The target, a cupin from a Flavobacteriaceae bacterium, presents a largely nonpolar patch of beta sheet, flanked by exposed strand edges and scattered charges. An 85-residue minibinder has to cover that patch while satisfying the backbone hydrogen bonds and charged groups around it. All structures and outcomes here are computed, and none is measured.

Target sequence: MRNLLFLLCFGICSSLFAQAKAETVLETTKAWNGTSYKIPDNPSVLVLKIKIPTKDTLAWHQHPYFNVGYLLKGELKVETQKGETLLMKAGESLVELNEQWHRGINVGEEDIEIIVFYLKDKDSPITILQ

Starting binder: MVVKVVVDVPDDGDVKVTVEVDGVEFEVRVHPNGDRPQVMVTVRMTDGRIVVERSAVVDDDDPRPTVDIEYDADDDDEDVSVTVE

Computed backbone of the complex, before any changes:
Amino acid sequence: MRNLLFLLCFGICSSLFAQAKAETVLETTKAWNGTSYKIPDNPSVLVLKIKIPTKDTLAWHQHPYFNVGYLLKGELKVETQKGETLLMKAGESLVELNEQWHRGINVGEEDIEIIVFYLKDKDSPITILQ
Amino acid sequence: MVVKVVVDVPDDGDVKVTVEVDGVEFEVRVHPNGDRPQVMVTVRMTDGRIVVERSAVVDDDDPRPTVDIEYDADDDDEDVSVTVE
Repeated sequence: MRNLLFLLCFGICSSLFAQAKAETVLETTKAWNGTSYKIPDNPSVLVLKIKIPTKDTLAWHQHPYFNVGYLLKGELKVETQKGETLLMKAGESLVELNEQWHRGINVGEEDIEIIVFYLKDKDSPITILQ
Repeated sequence: MVVKVVVDVPDDGDVKVTVEVDGVEFEVRVHPNGDRPQVMVTVRMTDGRIVVERSAVVDDDDPRPTVDIEYDADDDDEDVSVTVE
């Protein structure tokens, strides 16, 4: 009985310390395909929430500026016209491609929700369609 | 130019995106409040001053919710503007 009580005390303390840590899900200096990106000297910050219905495929597009995505919900496939692909699930993040043609495909059973963060020139477009 | 991106998920359920550009820190914190997430944007200069601190609630009834923050790093850093869409 005394040994069981001692073990519980050690286990509880260890659990409390482990629960205090934040989880880093991305740390990088490159876009998801290993390429560089550009940020303006005096950037404007734009934050979007984007919804992609099931069965939807976004048009081929590119971004003039740096952006980061965090996938709140769903399953996303990103592909380039060079055959590069990335599969993302909820809780994952990416640094998106800069000045490269790509598209997103909802490959899951639910609507995608993704938060997107841009650093861009004021009044500049965030997306250029092919 | 040195750019570092860190995405953290604190144990309170928020998502924190940090982009560091030559020591200037752009932080976006998202509180995923169901259909109405809250977004908080902070811009911190290399000397530690916070020059922008702005929040917005994403509303499904509006088009695309945005927090548009103009930041101008001219000589004295006094030309900071913020736009929320």

Each variant is compared with the parent, the best design so far. Swaps are always in the binder, and three-letter names denote target residues unless marked as the binder's.

The first variant changes valine 5 to methionine, arginine 64 to tyrosine and isoleucine 69 to leucine. The valine packs against Phe66, Val68 and Val95, the arginine grazes Leu48, and the isoleucine pairs with the Val45 backbone. Against the parent, predicted binding is far inferior. No reliable pose emerges. Methionine may be too long for the valine's niche, but the three swaps cannot be separated.

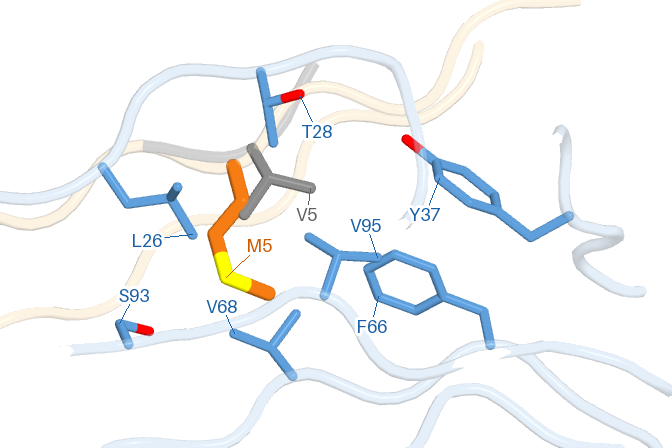
Valine 5 to methionine, overlaid on the parent's pose near Phe66, Val68 and Val95, with the old side chain gray, the new orange and target residues blue. Dashes in these pictures mark polar contacts in a single prediction; the text goes by what most predictions agree on, which may be fewer bonds.

Next come valine 9 to arginine and proline 65 to valine. The valine lies against Val25 and Tyr70, while the proline brushes Val47 and Leu48. The model expects binding to rise, and this becomes the parent. Arginine keeps the Val25 contact, forms a salt bridge with Glu23, and hydrogen-bonds to Tyr70 and the Gly91 backbone. Valine 65 supplies the amide hydrogen that proline lacks and pairs with Val47, as neighboring contacts shift along that edge. Either swap could account for the gain.

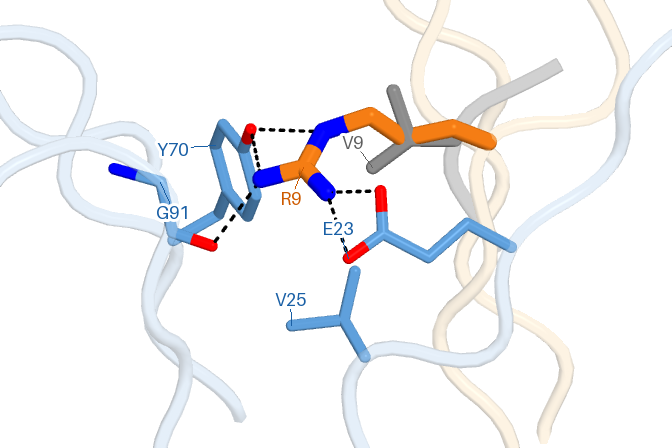
Valine 9 to arginine, with Glu23, Val25, Tyr70 and Gly91.

Valine 5 to glutamine is combined with valine 58 to isoleucine, changing residues that rest on the Phe66 cluster and Lys49, respectively. The pair appears to impair modeled binding severely. Isoleucine adds contact with Val47, but glutamine loses both the cluster and the backbone bond to Thr28. Like methionine, it is longer than valine and lacks its beta branch, which may unsettle the strand.

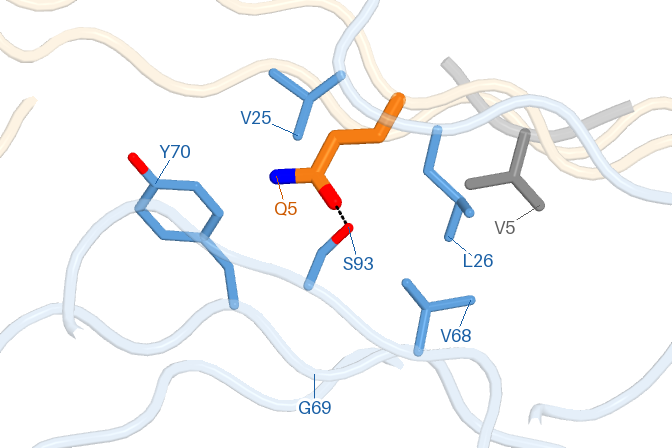
Valine 5 to glutamine near Leu26 and Val68, with the parent overlaid on the new pose.

Valine 6 to alanine and aspartate 11 to serine alter a contact with Glu27 and a glancing one with Lys21. The variant shows essentially no change in predicted affinity, and the parent stays. Both contacts fade, as does the salt bridge from the binder's Lys4 to Glu27, suggesting that these contribute little.

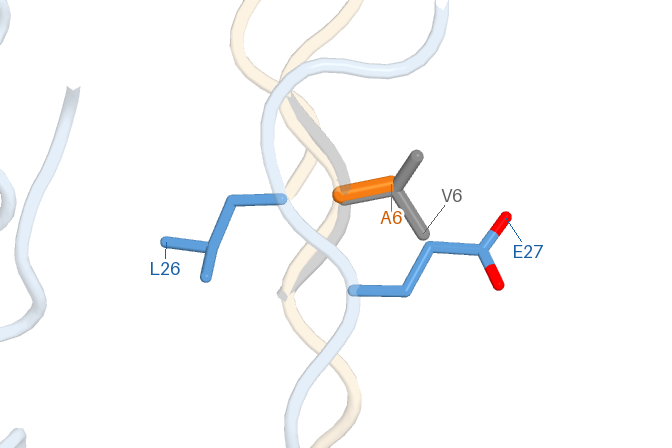
Valine 6 to alanine, beside Leu26 and Glu27.

Valine 39 sits against Val47, and isoleucine 69 now only skims Asn42 through Val45. Introducing valine 39 to asparagine and isoleucine 69 to leucine is predicted to lower binding. Asparagine finds no steady partner, and leucine remains peripheral. Lost nonpolar packing is a plausible cause, although leucine 69 has now appeared in two weaker variants.

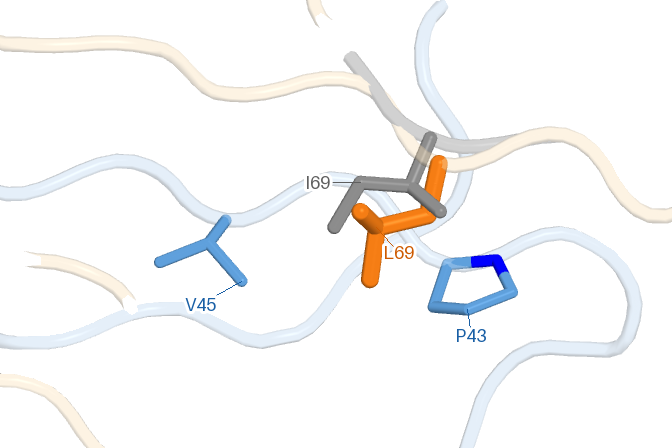
Isoleucine 69 to leucine, near Pro43 and Val45.

Phenylalanine 26 to methionine and proline 37 to alanine replace a ring spanning Pro43, Val45 and Leu119 and another resting on Lys49. Computed binding is inferior to the parent's. Methionine retains only Leu119, and alanine has no lasting contact, so reduced surface coverage probably explains the loss.

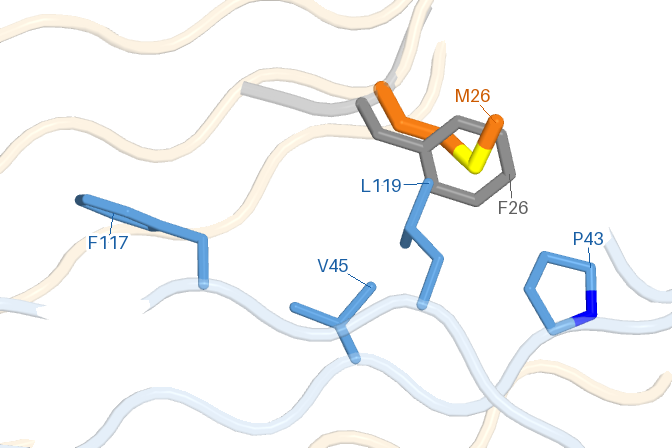
Phenylalanine 26 to methionine, with Pro43, Val45, Phe117 and Leu119.

Aspartate 8 to glutamate and arginine 64 to lysine both preserve charge. The aspartate grazes Glu23 through Val25, and the arginine now lies across Leu46 and Leu48. The model expects binding to hold, so the parent is retained. Each replacement reproduces its predecessor's contacts.

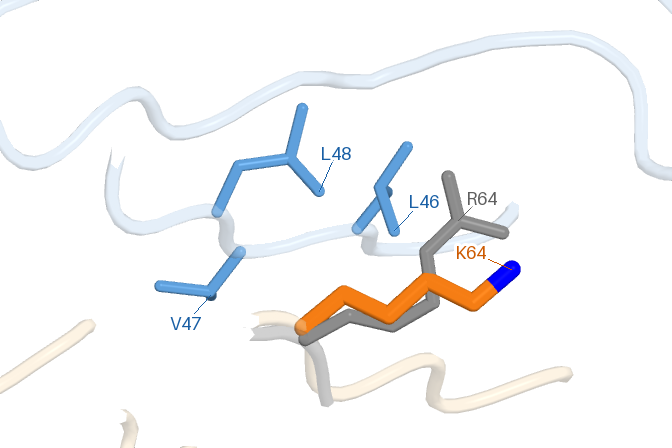
Arginine 64 to lysine, over Leu46, Val47 and Leu48.

Valine 67 to isoleucine affects a residue bonded through its backbone to Ser44 and Val45, while glutamate 70 to lysine reverses a charge paired with Lys122. Modeled binding appears unaffected, and neither is kept. The backbone bonds survive and the salt bridge disappears. Water often competes well for such ion pairs, which may make this one dispensable.

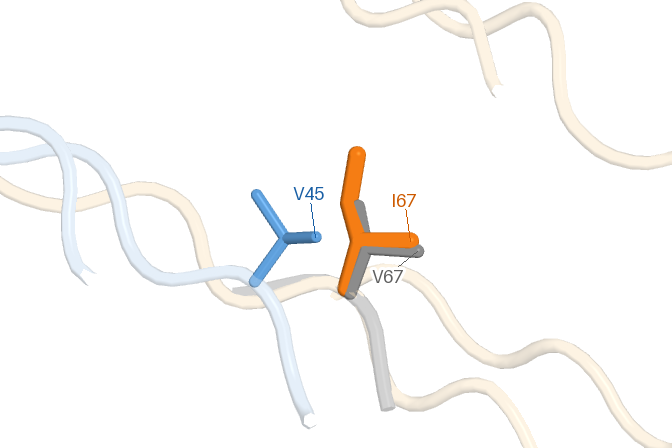
Valine 67 to isoleucine, beside Val45.

Aspartate 8 to glutamate returns with proline 10 to aspartate and valine 17 to isoleucine. The first two positions brush the target's strand around Ala22 and Glu23, and the valine meets Val68 and Phe117. This binder shows a gain in predicted affinity and becomes the parent. Isoleucine keeps the same partners, perhaps filling the space better, while both acids make only light contact. Glutamate 8 was previously in a neutral pair, but the contacts do not settle which swap helps.

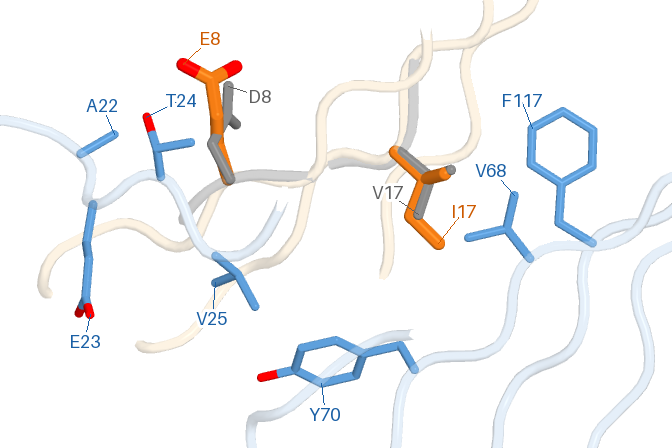
Valine 17 to isoleucine and aspartate 8 to glutamate, with Val68, Phe117 and Ala22 through Val25.

The next variant carries methionine 1 to arginine, arginine 64 to alanine and alanine 73 to isoleucine. The methionine grazes Ile39 and Asp41, the arginine covers Leu46 and Leu48, and the alanine has no steady partner. These swaps are predicted to leave binding intact, and the parent stands. Arginine 1 and isoleucine 73 both engage Asp41, while alanine 64 largely gives up the leucines. The changes may cancel, or each may be minor.

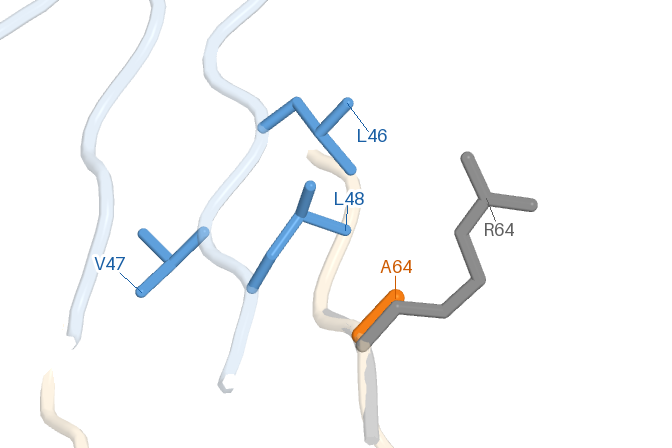
Arginine 64 to alanine, over Leu46, Val47 and Leu48.

Arginine 9 to glutamate, aspartate 11 to histidine and valine 19 to tryptophan come together. The arginine bridges Glu23, Tyr70 and Gly91, the aspartate skims Ala20 and Lys21, and the valine nestles among Phe66, Phe117 and Leu119. Predicted binding is far inferior. Histidine stays peripheral, but glutamate loses the salt bridge and puts negative charge near Glu23. Tryptophan loses Phe66, and its bulk may pry the sheets apart, since the binder's Phe26 and Val28 also lose contacts.

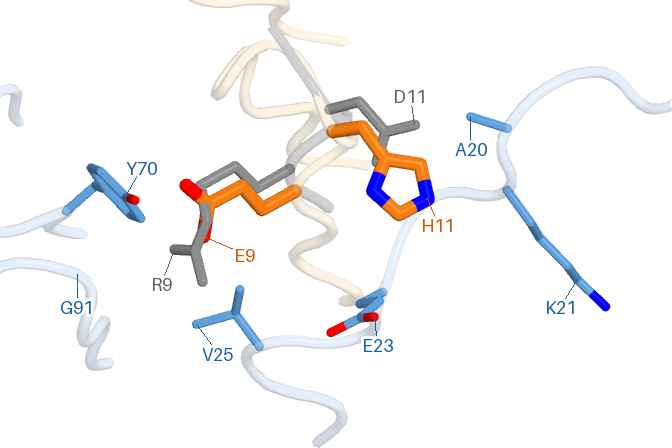
Arginine 9 to glutamate and aspartate 11 to histidine, with Lys21, Glu23, Val25 and Tyr70.

Arginine 9 to leucine changes that bridging residue again, alongside aspartate 60 to lysine, where the acid pairs with Lys49 and Lys51. The model expects binding to fall. Leucine keeps only the backbone bond to Glu23, and the new lysine faces Lys51. Lost charge complementarity at either site could be responsible.

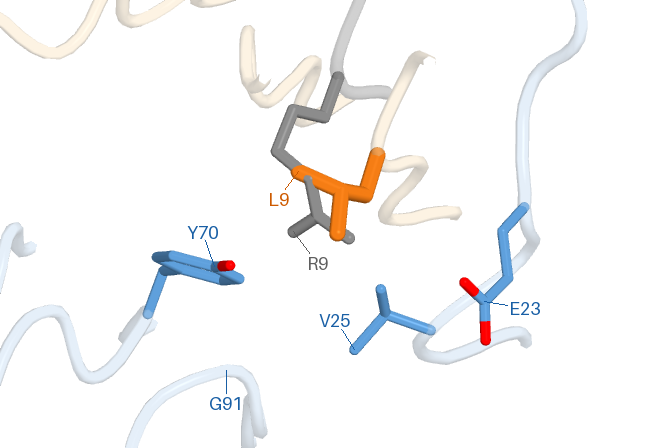
Arginine 9 to leucine, with Glu23, Val25, Tyr70 and Gly91.

Arginine 9 to threonine and phenylalanine 26 to asparagine alter the Glu23 network and the ring over Pro43, Val45 and Leu119. They appear to impair modeled binding greatly. Threonine packs on Val25 and Tyr70 like the original valine, without arginine's side-chain bonds. Asparagine, like methionine, retains only Leu119, again suggesting that the ring's breadth matters.

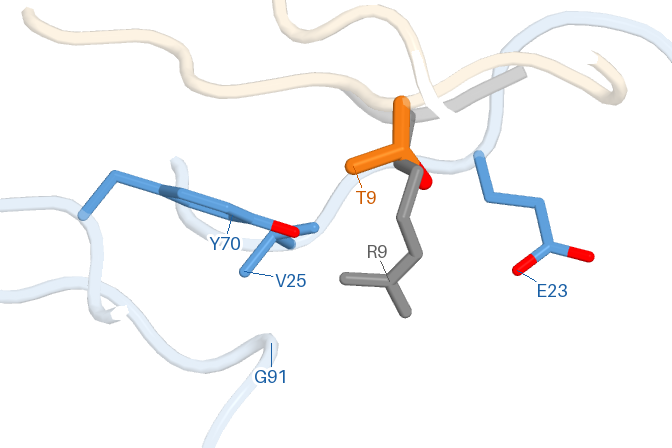
Arginine 9 to threonine, with Glu23, Val25, Tyr70 and Gly91.

Valine 30 to serine, valine 58 to leucine and glutamate 70 to aspartate change residues that meet Ile115, rest on Lys49 and now graze Lys122, respectively. The variant shows a large loss of predicted affinity. The pose shifts and serine loses Ile115, although leucine keeps Lys49 and aspartate pairs with Lys122. The missing nonpolar contact is a likely culprit, but both enlargements at 58 have also accompanied large losses.

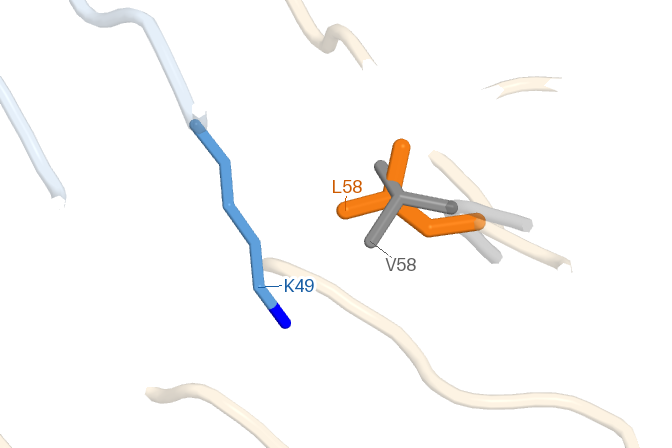
Valine 58 to leucine beside Lys49, with the parent overlaid on the new pose.

Valine 3 lies on Tyr37 and Ile39, aspartate 60 pairs with Lys49 and Lys51, and arginine 64 covers Leu46 and Leu48. Introducing valine 3 to alanine, aspartate 60 to glutamate and arginine 64 to methionine is predicted to leave binding about level, so the parent stays. Alanine trades Ile39 for Phe66, glutamate keeps Lys51, and methionine keeps Leu46. Evidently these partial replacements suffice.

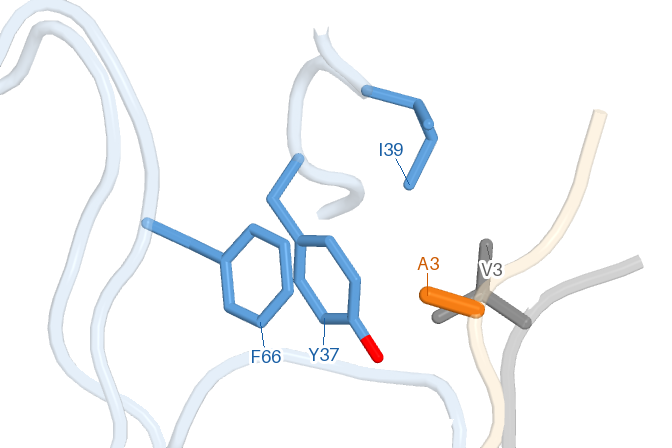
Valine 3 to alanine, with Tyr37, Ile39 and Phe66.

Valine 24 to threonine changes a residue with no steady target contact, and threonine 66 to leucine one that brushes Val45 and Leu46. Computed binding is superior, and both are kept. Threonine 24 remains off the interface, while leucine packs against Leu46. That added nonpolar contact is the likelier explanation, though it is not tested alone.

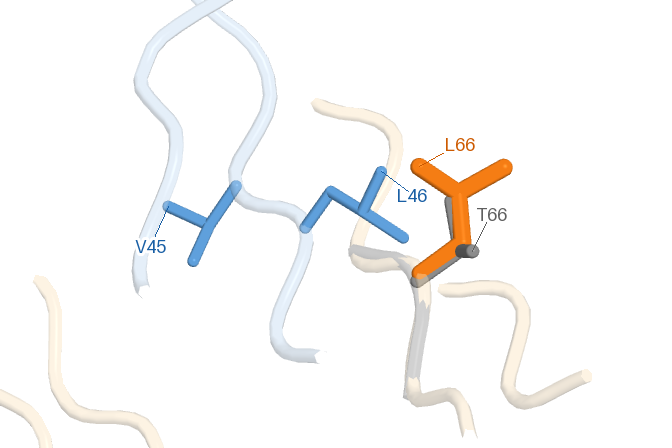
Threonine 66 to leucine, with Val45 and Leu46.

This last variant is the best overall, with a confident modeled interface and far better predicted binding than the start. It carries Glu8, Arg9, Asp10, Ile17, Thr24, Val65 and Leu66 as its new binder residues.

Final binder: MVVKVVVERDDDGDVKITVEVDGTEFEVRVHPNGDRPQVMVTVRMTDGRIVVERSAVVDDDDPRVLVDIEYDADDDDEDVSVTVE

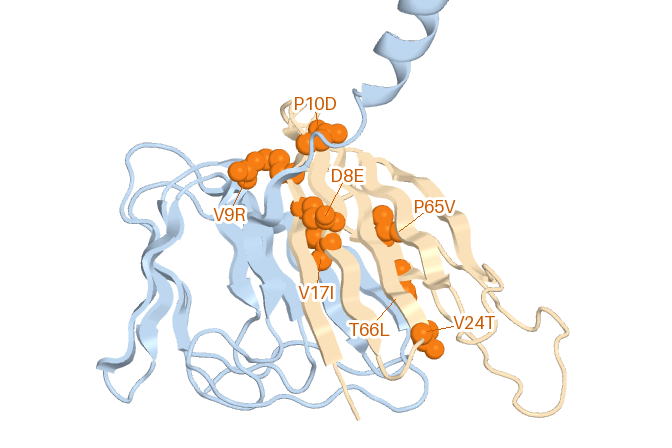
The final complex, with the target pale blue, the binder pale orange and side chains that differ from the start as orange spheres.

The predictions favor a binder that pairs with both strand edges, using positions 5 to 9 along Glu23 through Thr28 and positions 63 to 67 along Val45 through Lys49, with a free backbone amide at 65. Between those edges they favor compact, branched nonpolar side chains at 5, 17, 19, 30 and 39, and phenylalanine at 26. Around the rim, they favor arginine at 9 facing Glu23, an acid at 60 near Lys51, and leucine at 66 against Leu46. Binder positions 3, 6, 64 and 70 look more forgiving.

Because the swaps come in groups, each preference is an inference. The modeled results argue against polar residues over the nonpolar patch, long side chains at 5, a bulky ring at 19, and charges at 9 or 60 that repel their target neighbors.